# Nanobody design against a Pseudonocardiaceae metal-sulfur cluster biosynthetic enzyme

The target is a metal-sulfur cluster biosynthetic enzyme from Pseudonocardiaceae.

Target sequence: MELTERVREALNTIIDPCSVVAGAPVGLVDLGLVRQLTVTPAPDGAAVLVRIGVTEPACLMGASFVVRAKEVLDAIPEISTVDVGLDHAADWTPDDIAPAYQLRLAEVRSTRGPTTDRKT

Starting nanobody, numbered sequentially along the chain: QVQLVESGGGLVQAGGSLRLACIASGRTSDLKDMAWFRQAPGKEREFVAAISLIVGTTYYGESVKGRFTISRDNAKNTVYLQMNRLKPEDTAVYFCAASKGVLPLPELPIFWEFWGQGTQVTVSS

Structure prediction before any mutation:
């Protein structure tokens, strides 16, 4: 498995709390919250840069995502440097959610009987 | 399937110490986080401490910071809670919790997937 894929897999183990409340737990990658990911080979190991967004501008979970992302990437021995920060410039939208997870959300909502008074 | 079994609870005088252990068994290789919670009669379940099984970073509730220490064994299937300078207010049932996900918000019980049966800690004045 290429290092980039291993980095994404590690980041995707970080679970969004709101998705747990919604009954469909999702990792940061599948939620579309990994806004930038750069893996650069170097003689002493790879340099990894990650920028993480939030689903809402007032969300305070961003710092916790950054802390936990640094933890999971620090455990990868092929990485020599890790630069994880918040993405302050991008607004996340539901269109950023991975297609497979959007299908899972539709299945969960149909079995729970969500209200139909709003469509967007 | 993951099973969690707590041990080490008991009766202790105020100012004393106890050490709790939680042994995880079953399919434990993908566990990422473990924690201790406690519940006194008539109160909501309260976060005590958590530890990353990946890198060993620890997190503490404010009421126990400086007095309690969470730790793990090298196999990552057992966590411990060293409880020092115990107070009557520490009296509770202590529960072990575990997750296969990395939890950015470990303080809330709803995010934890697996729970032990609990062990009673009673601190007499």
């Amino acid at each position: 498995m290429e290092l980039t894929e291993r980095v994404r897999e590690a980041l995707n183990t970080i679970i969004d709390p709101c998705s747990v409340v919604a009954g469909a737990p999702v990792g940061l990658v599948d939620l579309g919250l990994v806004r930038q990911l750069t893996v650069t080979p170097a003689p002493d190991g790879a340099a990894v840069l990650v920028r993480i967004g939030v689903t809402e501008p007032a969300c305070l979970m961003g710092a916790s995502f950054v802390v936990r992302a640094k933890e999971v990437l620090d455990a990868i021995p092929e990485i020599s440097t890790v630069d994880v920060g918040l993405d302050h410039a991008a607004d996340w939208t539901p269109d950023d959610i991975a297609p497979a997870y959007q299908l899972r959300l539709a299945e969960v909502r149909s079995t729970r009987g969500p209200t139909t008074d709003r469509k967007t | 399937q993951v099973q969690l079994v707590e041990s080490g609870g008991g009766l202790v005088q105020a100012g004393g110490s106890l050490r709790l252990a939680c042994i995880a068994s079953g399919r434990t290789s993908d566990l990422k986080d473990m924690a201790w919670f406690r519940q006194a009669p008539g109160k909501e379940r309260e976060f005590v401490a958590a530890i990353s099984l990946i890198v060993g970073t620890t997190y503490y509730g404010e009421s126990v910071k400086g007095r309690f220490t969470i730790s793990r064994d090298n196999a990552k299937n057992t966590v411990y809670l060293q409880m020092n300078r115990l107070k009557p207010e520490d009296t509770a049932v202590y529960f072990c919790a575990a997750s296969k996900g990395v939890l950015p918000l470990p303080e809330l019980p709803i995010f934890w997937e697996f729970w032990g049966q609990g062990t009673q800690v009673t601190v007499s004045s």

All structures and outcomes described here are computed predictions, not laboratory measurements.

Trial 1. When you put F111D into the binder, predicted affinity falls far below that of the starting design. In the binder's CDR3, Phe111 rests against target Pro17 and Val20. The variant has no reliable pose, but a likely cause is that aspartate brings a charge to a nonpolar patch and covers less of it.

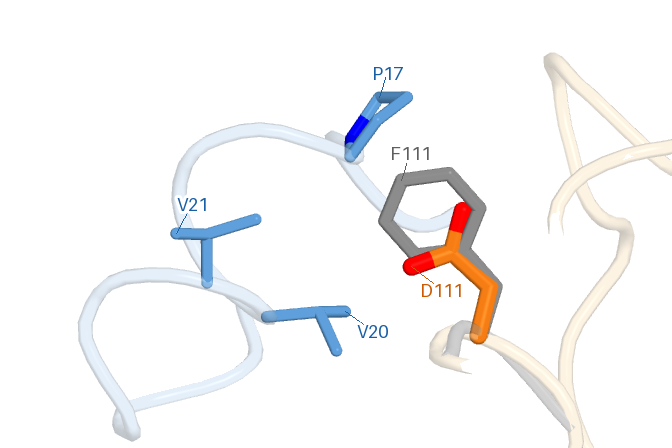
F111D overlaid on the earlier pose near target Pro17, Val20 and Val21, with the old side chain gray, the new one orange and target residues blue. Here and below, any dashes link polar atoms that lie close in one sampled model; only those that persist from model to model count as bonds in the text.

Trial 2. P104R, compared with the current lead, is predicted to reduce affinity sharply. Pro104 in the binder's CDR3 nestles among target Ile14, Ile15, Ser64 and Phe65. The variant cannot be placed with confidence, and a long, charged arginine probably fits poorly in this mostly hydrophobic site.

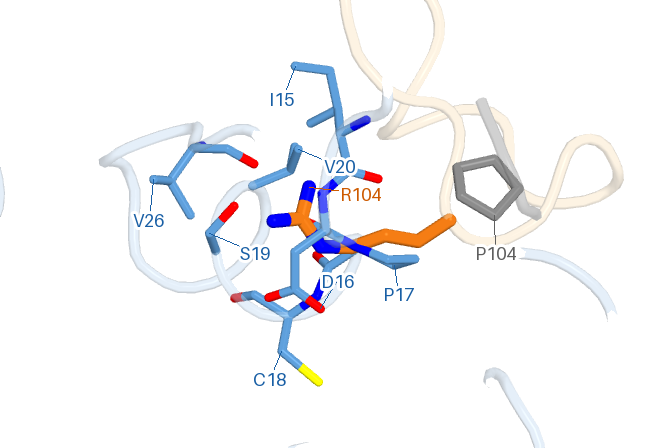
P104R overlaid on the earlier pose, with target residues including Ile15, Asp16 and Pro17.

Trial 3. With D33S and V55A, the binder is expected to grip the target far worse. Its Asp33 in CDR1 forms a salt bridge with target Arg68, and its Val55 in CDR2 leans on target Glu71. Serine removes the charge and alanine trims the contact surface. No dependable pose results, and either replacement could be responsible.

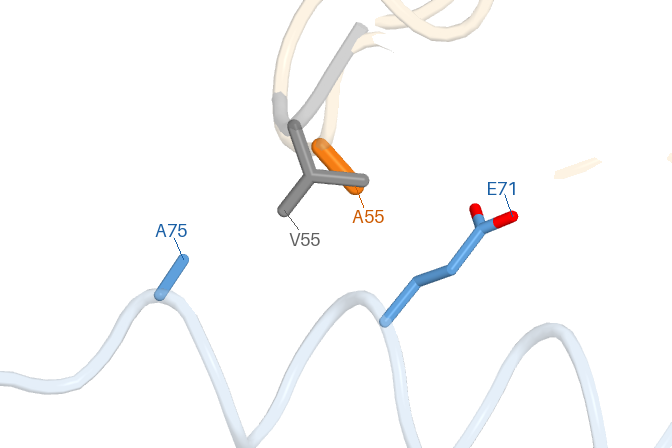
V55A overlaid on the earlier pose beside target Glu71 and Ala75.

Trial 4. In silico, V102R with P104L should lower affinity greatly. Val102 in the binder's CDR3 makes backbone-to-backbone hydrogen bonds with target Thr13 and Ile15 and sits against Thr13, Ile14, Arg68 and Val72. Arginine may crowd that site, while leucine gives up the rigidity of binder Pro104. The variant's pose is uncertain, and the two effects cannot be separated.

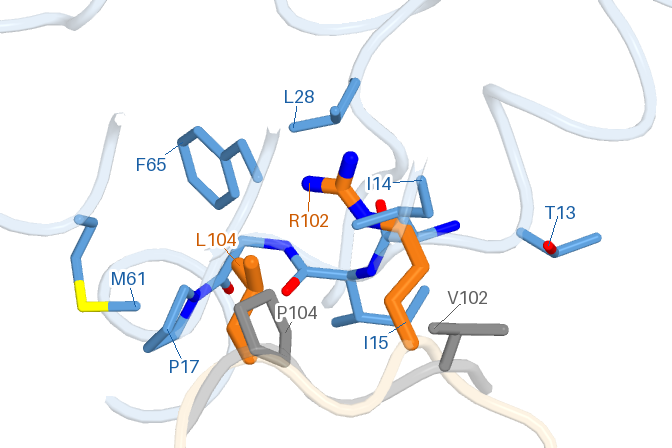
V102R and P104L overlaid on the earlier pose, with target residues including Thr13, Ile14, Ile15 and Phe65.

Trial 5. The K32A variant is predicted to bind far more loosely than the current lead. Lys32 in the binder's CDR1 lies against target Thr13, which alanine may be too short to reach. The variant has no trustworthy pose, and this contact alone does not explain so large a loss.

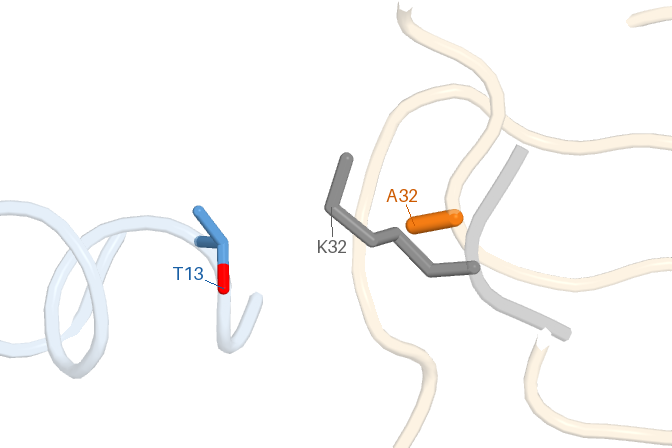
K32A beside target Thr13.

Trial 6. If D33P and Y59P are made, predicted binding is much poorer. Binder Asp33 pairs with target Arg68, while Tyr59 in the binder's CDR2 hydrogen-bonds to target Arg68 and Glu71. Proline side chains can supply neither interaction and may distort the backbone. No convincing pose emerges to show which replacement matters more.

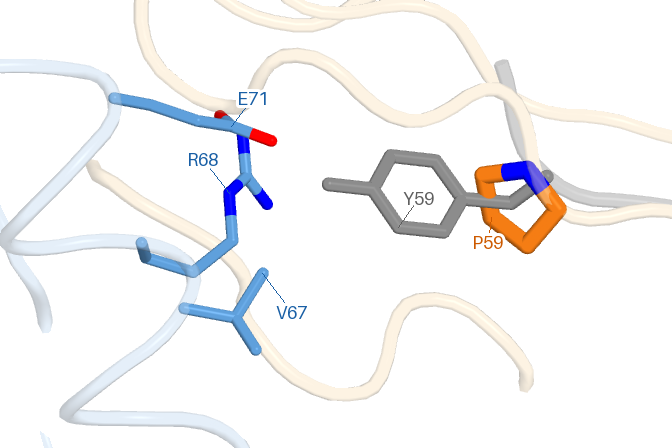
Y59P overlaid on the earlier pose near target Val67, Arg68 and Glu71.

Trial 7. When you put L103I and F111L into the binder's CDR3, predicted affinity rises. Its Ile103 keeps the backbone hydrogen bond to target Arg68, and its Leu111 still covers target Pro17 and Val20. Nearby, binder Pro104 gains contact with target Pro17 and Met61 and loses Ile14, suggesting that the loop settles differently. Both replacements are carried forward in the current lead.

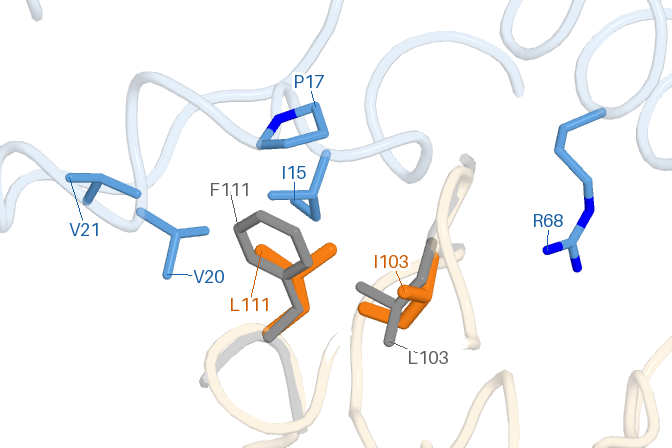
L103I and F111L with target Ile15, Pro17, Val20, Val21 and Arg68.

Trial 8. P104F, compared with the current lead, is predicted to reduce affinity severely. Binder Pro104 now contacts target Ile15, Pro17, Met61, Ser64 and Phe65, whereas the variant has no reliable placement. Since a hydrophobic replacement fares badly just as arginine does, proline's compact shape or backbone constraint probably matters.

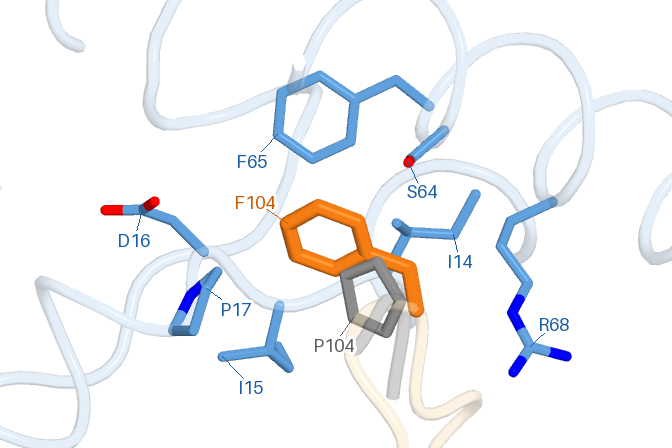
P104F among target residues including Ile15, Pro17, Ser64 and Phe65.

Trial 9. With V102A, the modelled binder grips the target far worse. Its Ala102 keeps the backbone hydrogen bonds to target Thr13 and Ile15 and the contact with Ile14, but no longer packs against Thr13 or Arg68. Binder Tyr59 also loses its hydrogen bond to target Arg68. Backbone pairing appears insufficient without a side chain that fills the site.

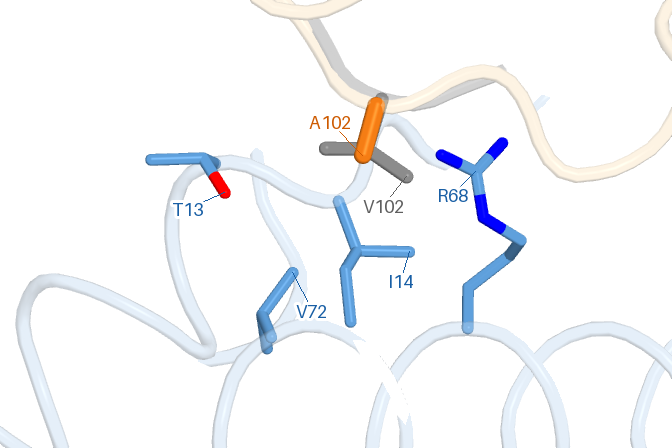
V102A with target Thr13, Ile14, Arg68 and Val72.

Trial 10. In silico, L105Q should leave affinity about the same. Leu105 in the binder's CDR3 rests on target Pro17 and Met61, while glutamine only grazes these and Ser64. Binder Pro104 also loses contact with target Met61, so this packing seems to contribute little. The current lead keeps leucine.

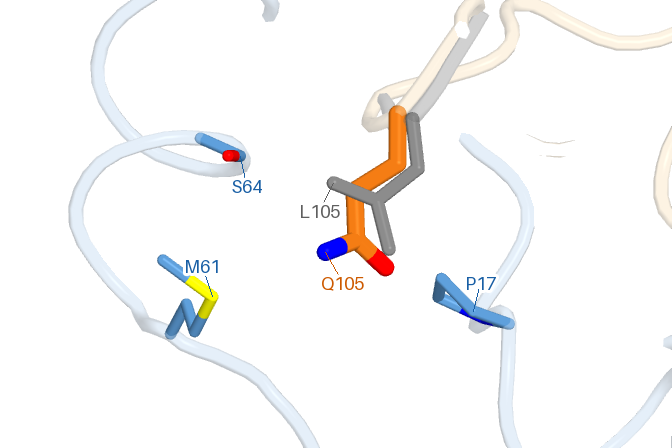
L105Q near target Pro17, Met61 and Ser64.

Trial 11. The variant with V102I and L111P is predicted to bind far more loosely than the current lead. Binder Ile102 keeps the backbone hydrogen bonds and trades packing on target Thr13 for Val72, while binder Pro111 loses target Val20 and only brushes Pro17. In CDR2, binder Val55, Thr57 and Tyr59 lose, respectively, contact with target Ala75, contact with Glu71 and a hydrogen bond to Arg68. New contacts from binder Ile103 and Pro104 to target Ile15 and Ile14 evidently do not compensate. Neither replacement can be blamed alone.

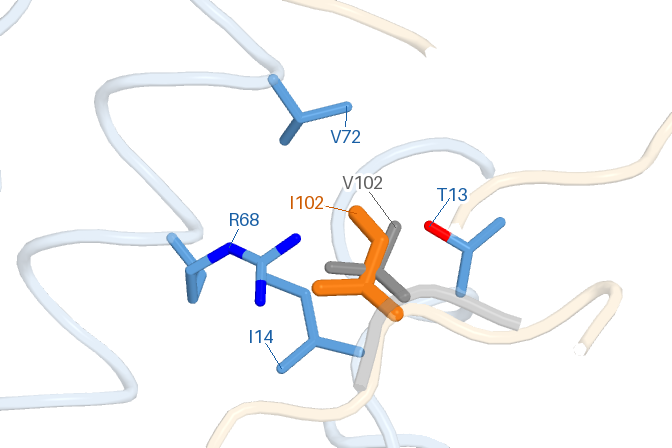
V102I with target Thr13, Ile14, Arg68 and Val72.

Trial 12. If L111F is made, binding is expected to be poorer. The restored phenylalanine touches target Pro17 and Val20 just as leucine does. Binder Pro104 gains target Ile14, and binder Val55 loses target Ala75. These shifts do not clearly explain the result, but the reversal isolates a preference for leucine at binder position 111 when Ile103 is present.

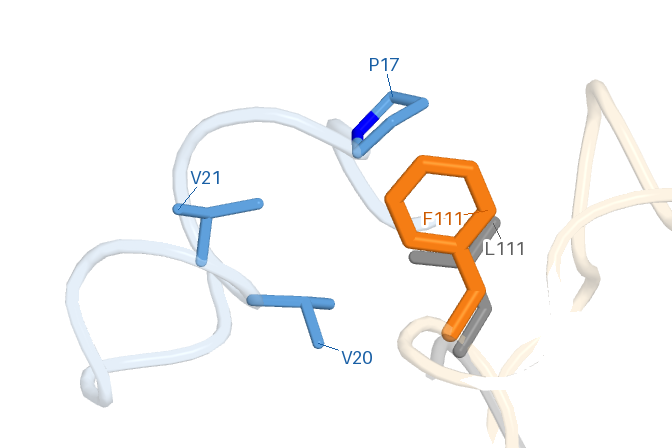
L111F beside target Pro17, Val20 and Val21.

Trial 13. When you put G101W into the binder's CDR3, computed affinity rises. Glycine only skims target Thr13 and Ile15, whereas tryptophan lies against both and reaches the target loop at Pro25, Val26 and Gly27. Binder Val102 and Pro104 also gain contact with target Val72 and Ile14, respectively. The broad ring probably helps by burying surface that glycine leaves open. G101W joins the current lead.

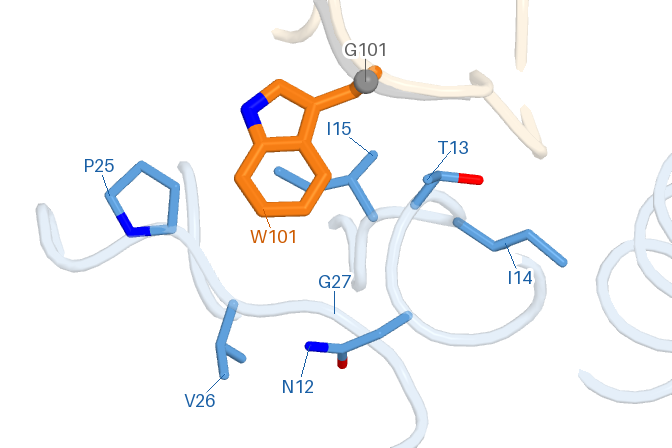
G101W with target residues including Thr13, Ile15, Pro25, Val26 and Gly27.

Trial 14. D33L with V102Y, compared with the current lead, is predicted to reduce affinity steeply. Leucine cannot form the salt bridge to target Arg68, and tyrosine may be too large for valine's site between target Thr13, Ile14, Arg68 and Val72. Both explanations are tentative, since the replacements come together and the pose is unresolved.

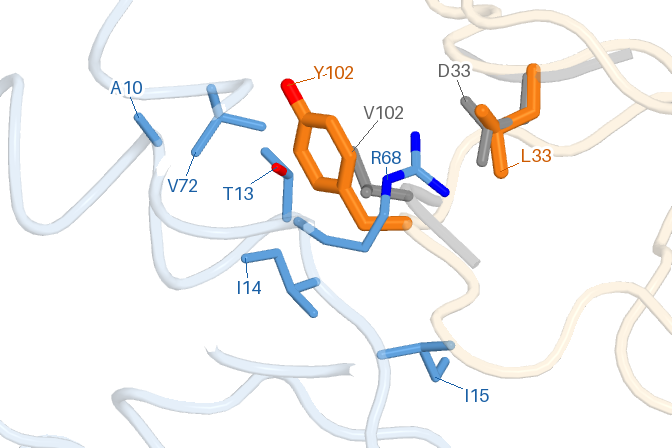
D33L and V102Y overlaid on the earlier pose, with target residues including Thr13, Ile14, Arg68 and Val72.

Trial 15. With Y59R and W101V, the binder is predicted to grip the target about the same. Its Arg59 gives up hydrogen bonds to target Arg68 and Glu71 and puts a positive charge near that arginine. Binder Val101 packs only against target Ile15, and binder Val102 loses target Val72. A new hydrogen bond from binder Thr57 to target Glu71 may compensate in part, but the contacts do not explain the even outcome. Neither replacement is kept.

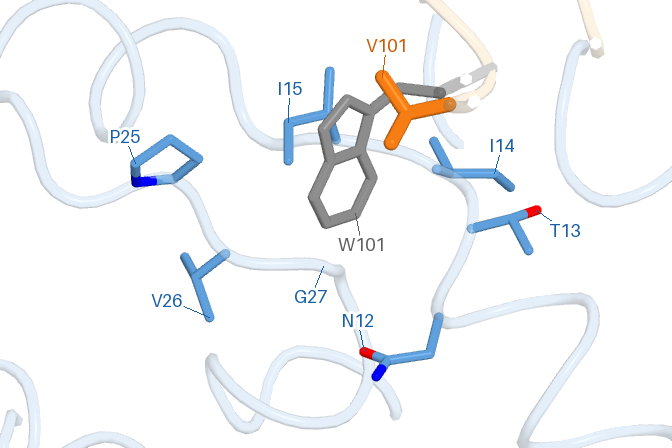
W101V with target residues including Thr13, Ile15, Pro25, Val26 and Gly27.

Trial 16. In silico, D33Y with I103T should lower affinity greatly. Both binder positions engage target Arg68, Asp33 by its charge and Ile103 through its backbone. Threonine could in principle keep the backbone bond, which makes the lost charge a plausible cause, but the pose is unreliable and neither replacement is tested alone.

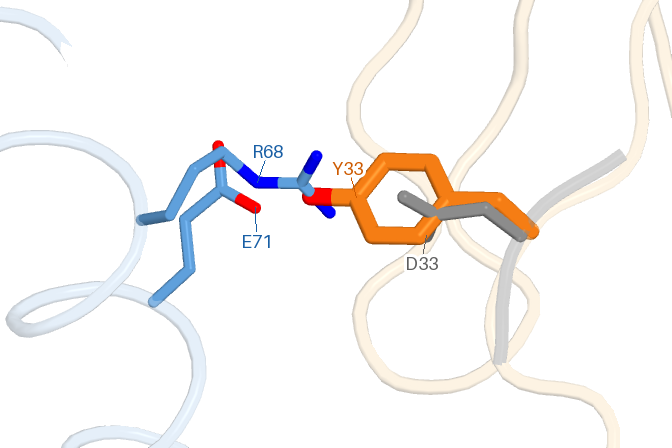
D33Y overlaid on the earlier pose near target Arg68 and Glu71.

Trial 17. The variant with T57H and I110V is predicted to bind on par with the current lead. His57 in the binder's CDR2 keeps threonine's contact with target Glu71 and adds a hydrogen bond, whose benefit may be offset by the cost of displacing water. Position 110 in the binder's CDR3 hardly reaches target Val20 with either side chain. The current lead is unchanged.

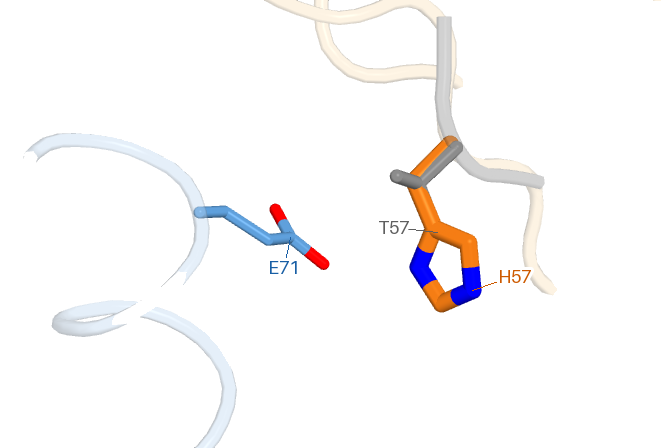
T57H beside target Glu71.

The best design overall carries G101W, L103I and F111L. It is predicted to bind far better than the starting nanobody, and its interface is modelled with confidence.

Final sequence: QVQLVESGGGLVQAGGSLRLACIASGRTSDLKDMAWFRQAPGKEREFVAAISLIVGTTYYGESVKGRFTISRDNAKNTVYLQMNRLKPEDTAVYFCAASKWVIPLPELPILWEFWGQGTQVTVSS

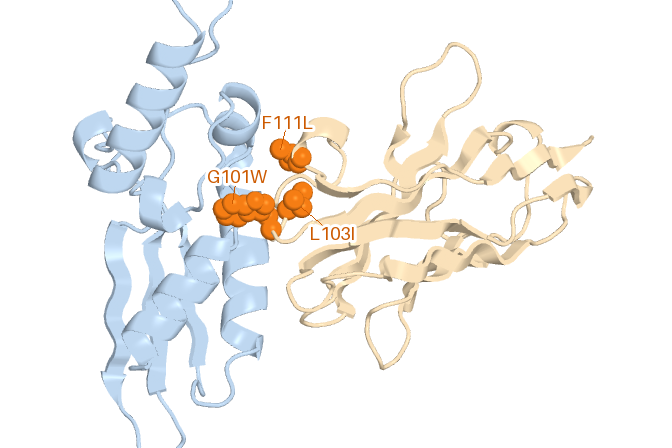
The whole final complex, with the target pale blue, the binder pale orange and the side chains changed by G101W, L103I and F111L as orange spheres.

The predictions favor a closely fitted, hydrophobic CDR3. Binder Val102 pairs its backbone with target Thr13 and Ile15 while filling the adjoining site, and binder Pro104 supplies a compact ring near target Ile15 and Phe65. Leucine at binder position 111 suits target Pro17 and Val20 better than phenylalanine. Tryptophan at binder position 101 improves on glycine and reaches target Pro25 to Gly27, although valine is tolerated alongside Y59R.

Around target Arg68 and Glu71, the favored binder keeps the backbone hydrogen bond from position 103 and an acidic Asp33, though that aspartate is only ever replaced together with another residue. Binder Lys32, against target Thr13, is also worth keeping, while binder positions 57, 59, 105 and 110 accept some change. The predictions argue against alanine at binder position 32 or 102, large side chains at 104 and aspartate at 111. Less certainly, because the evidence comes from paired replacements, they also disfavor bulky residues at 102 and proline at 33, 59 or 111.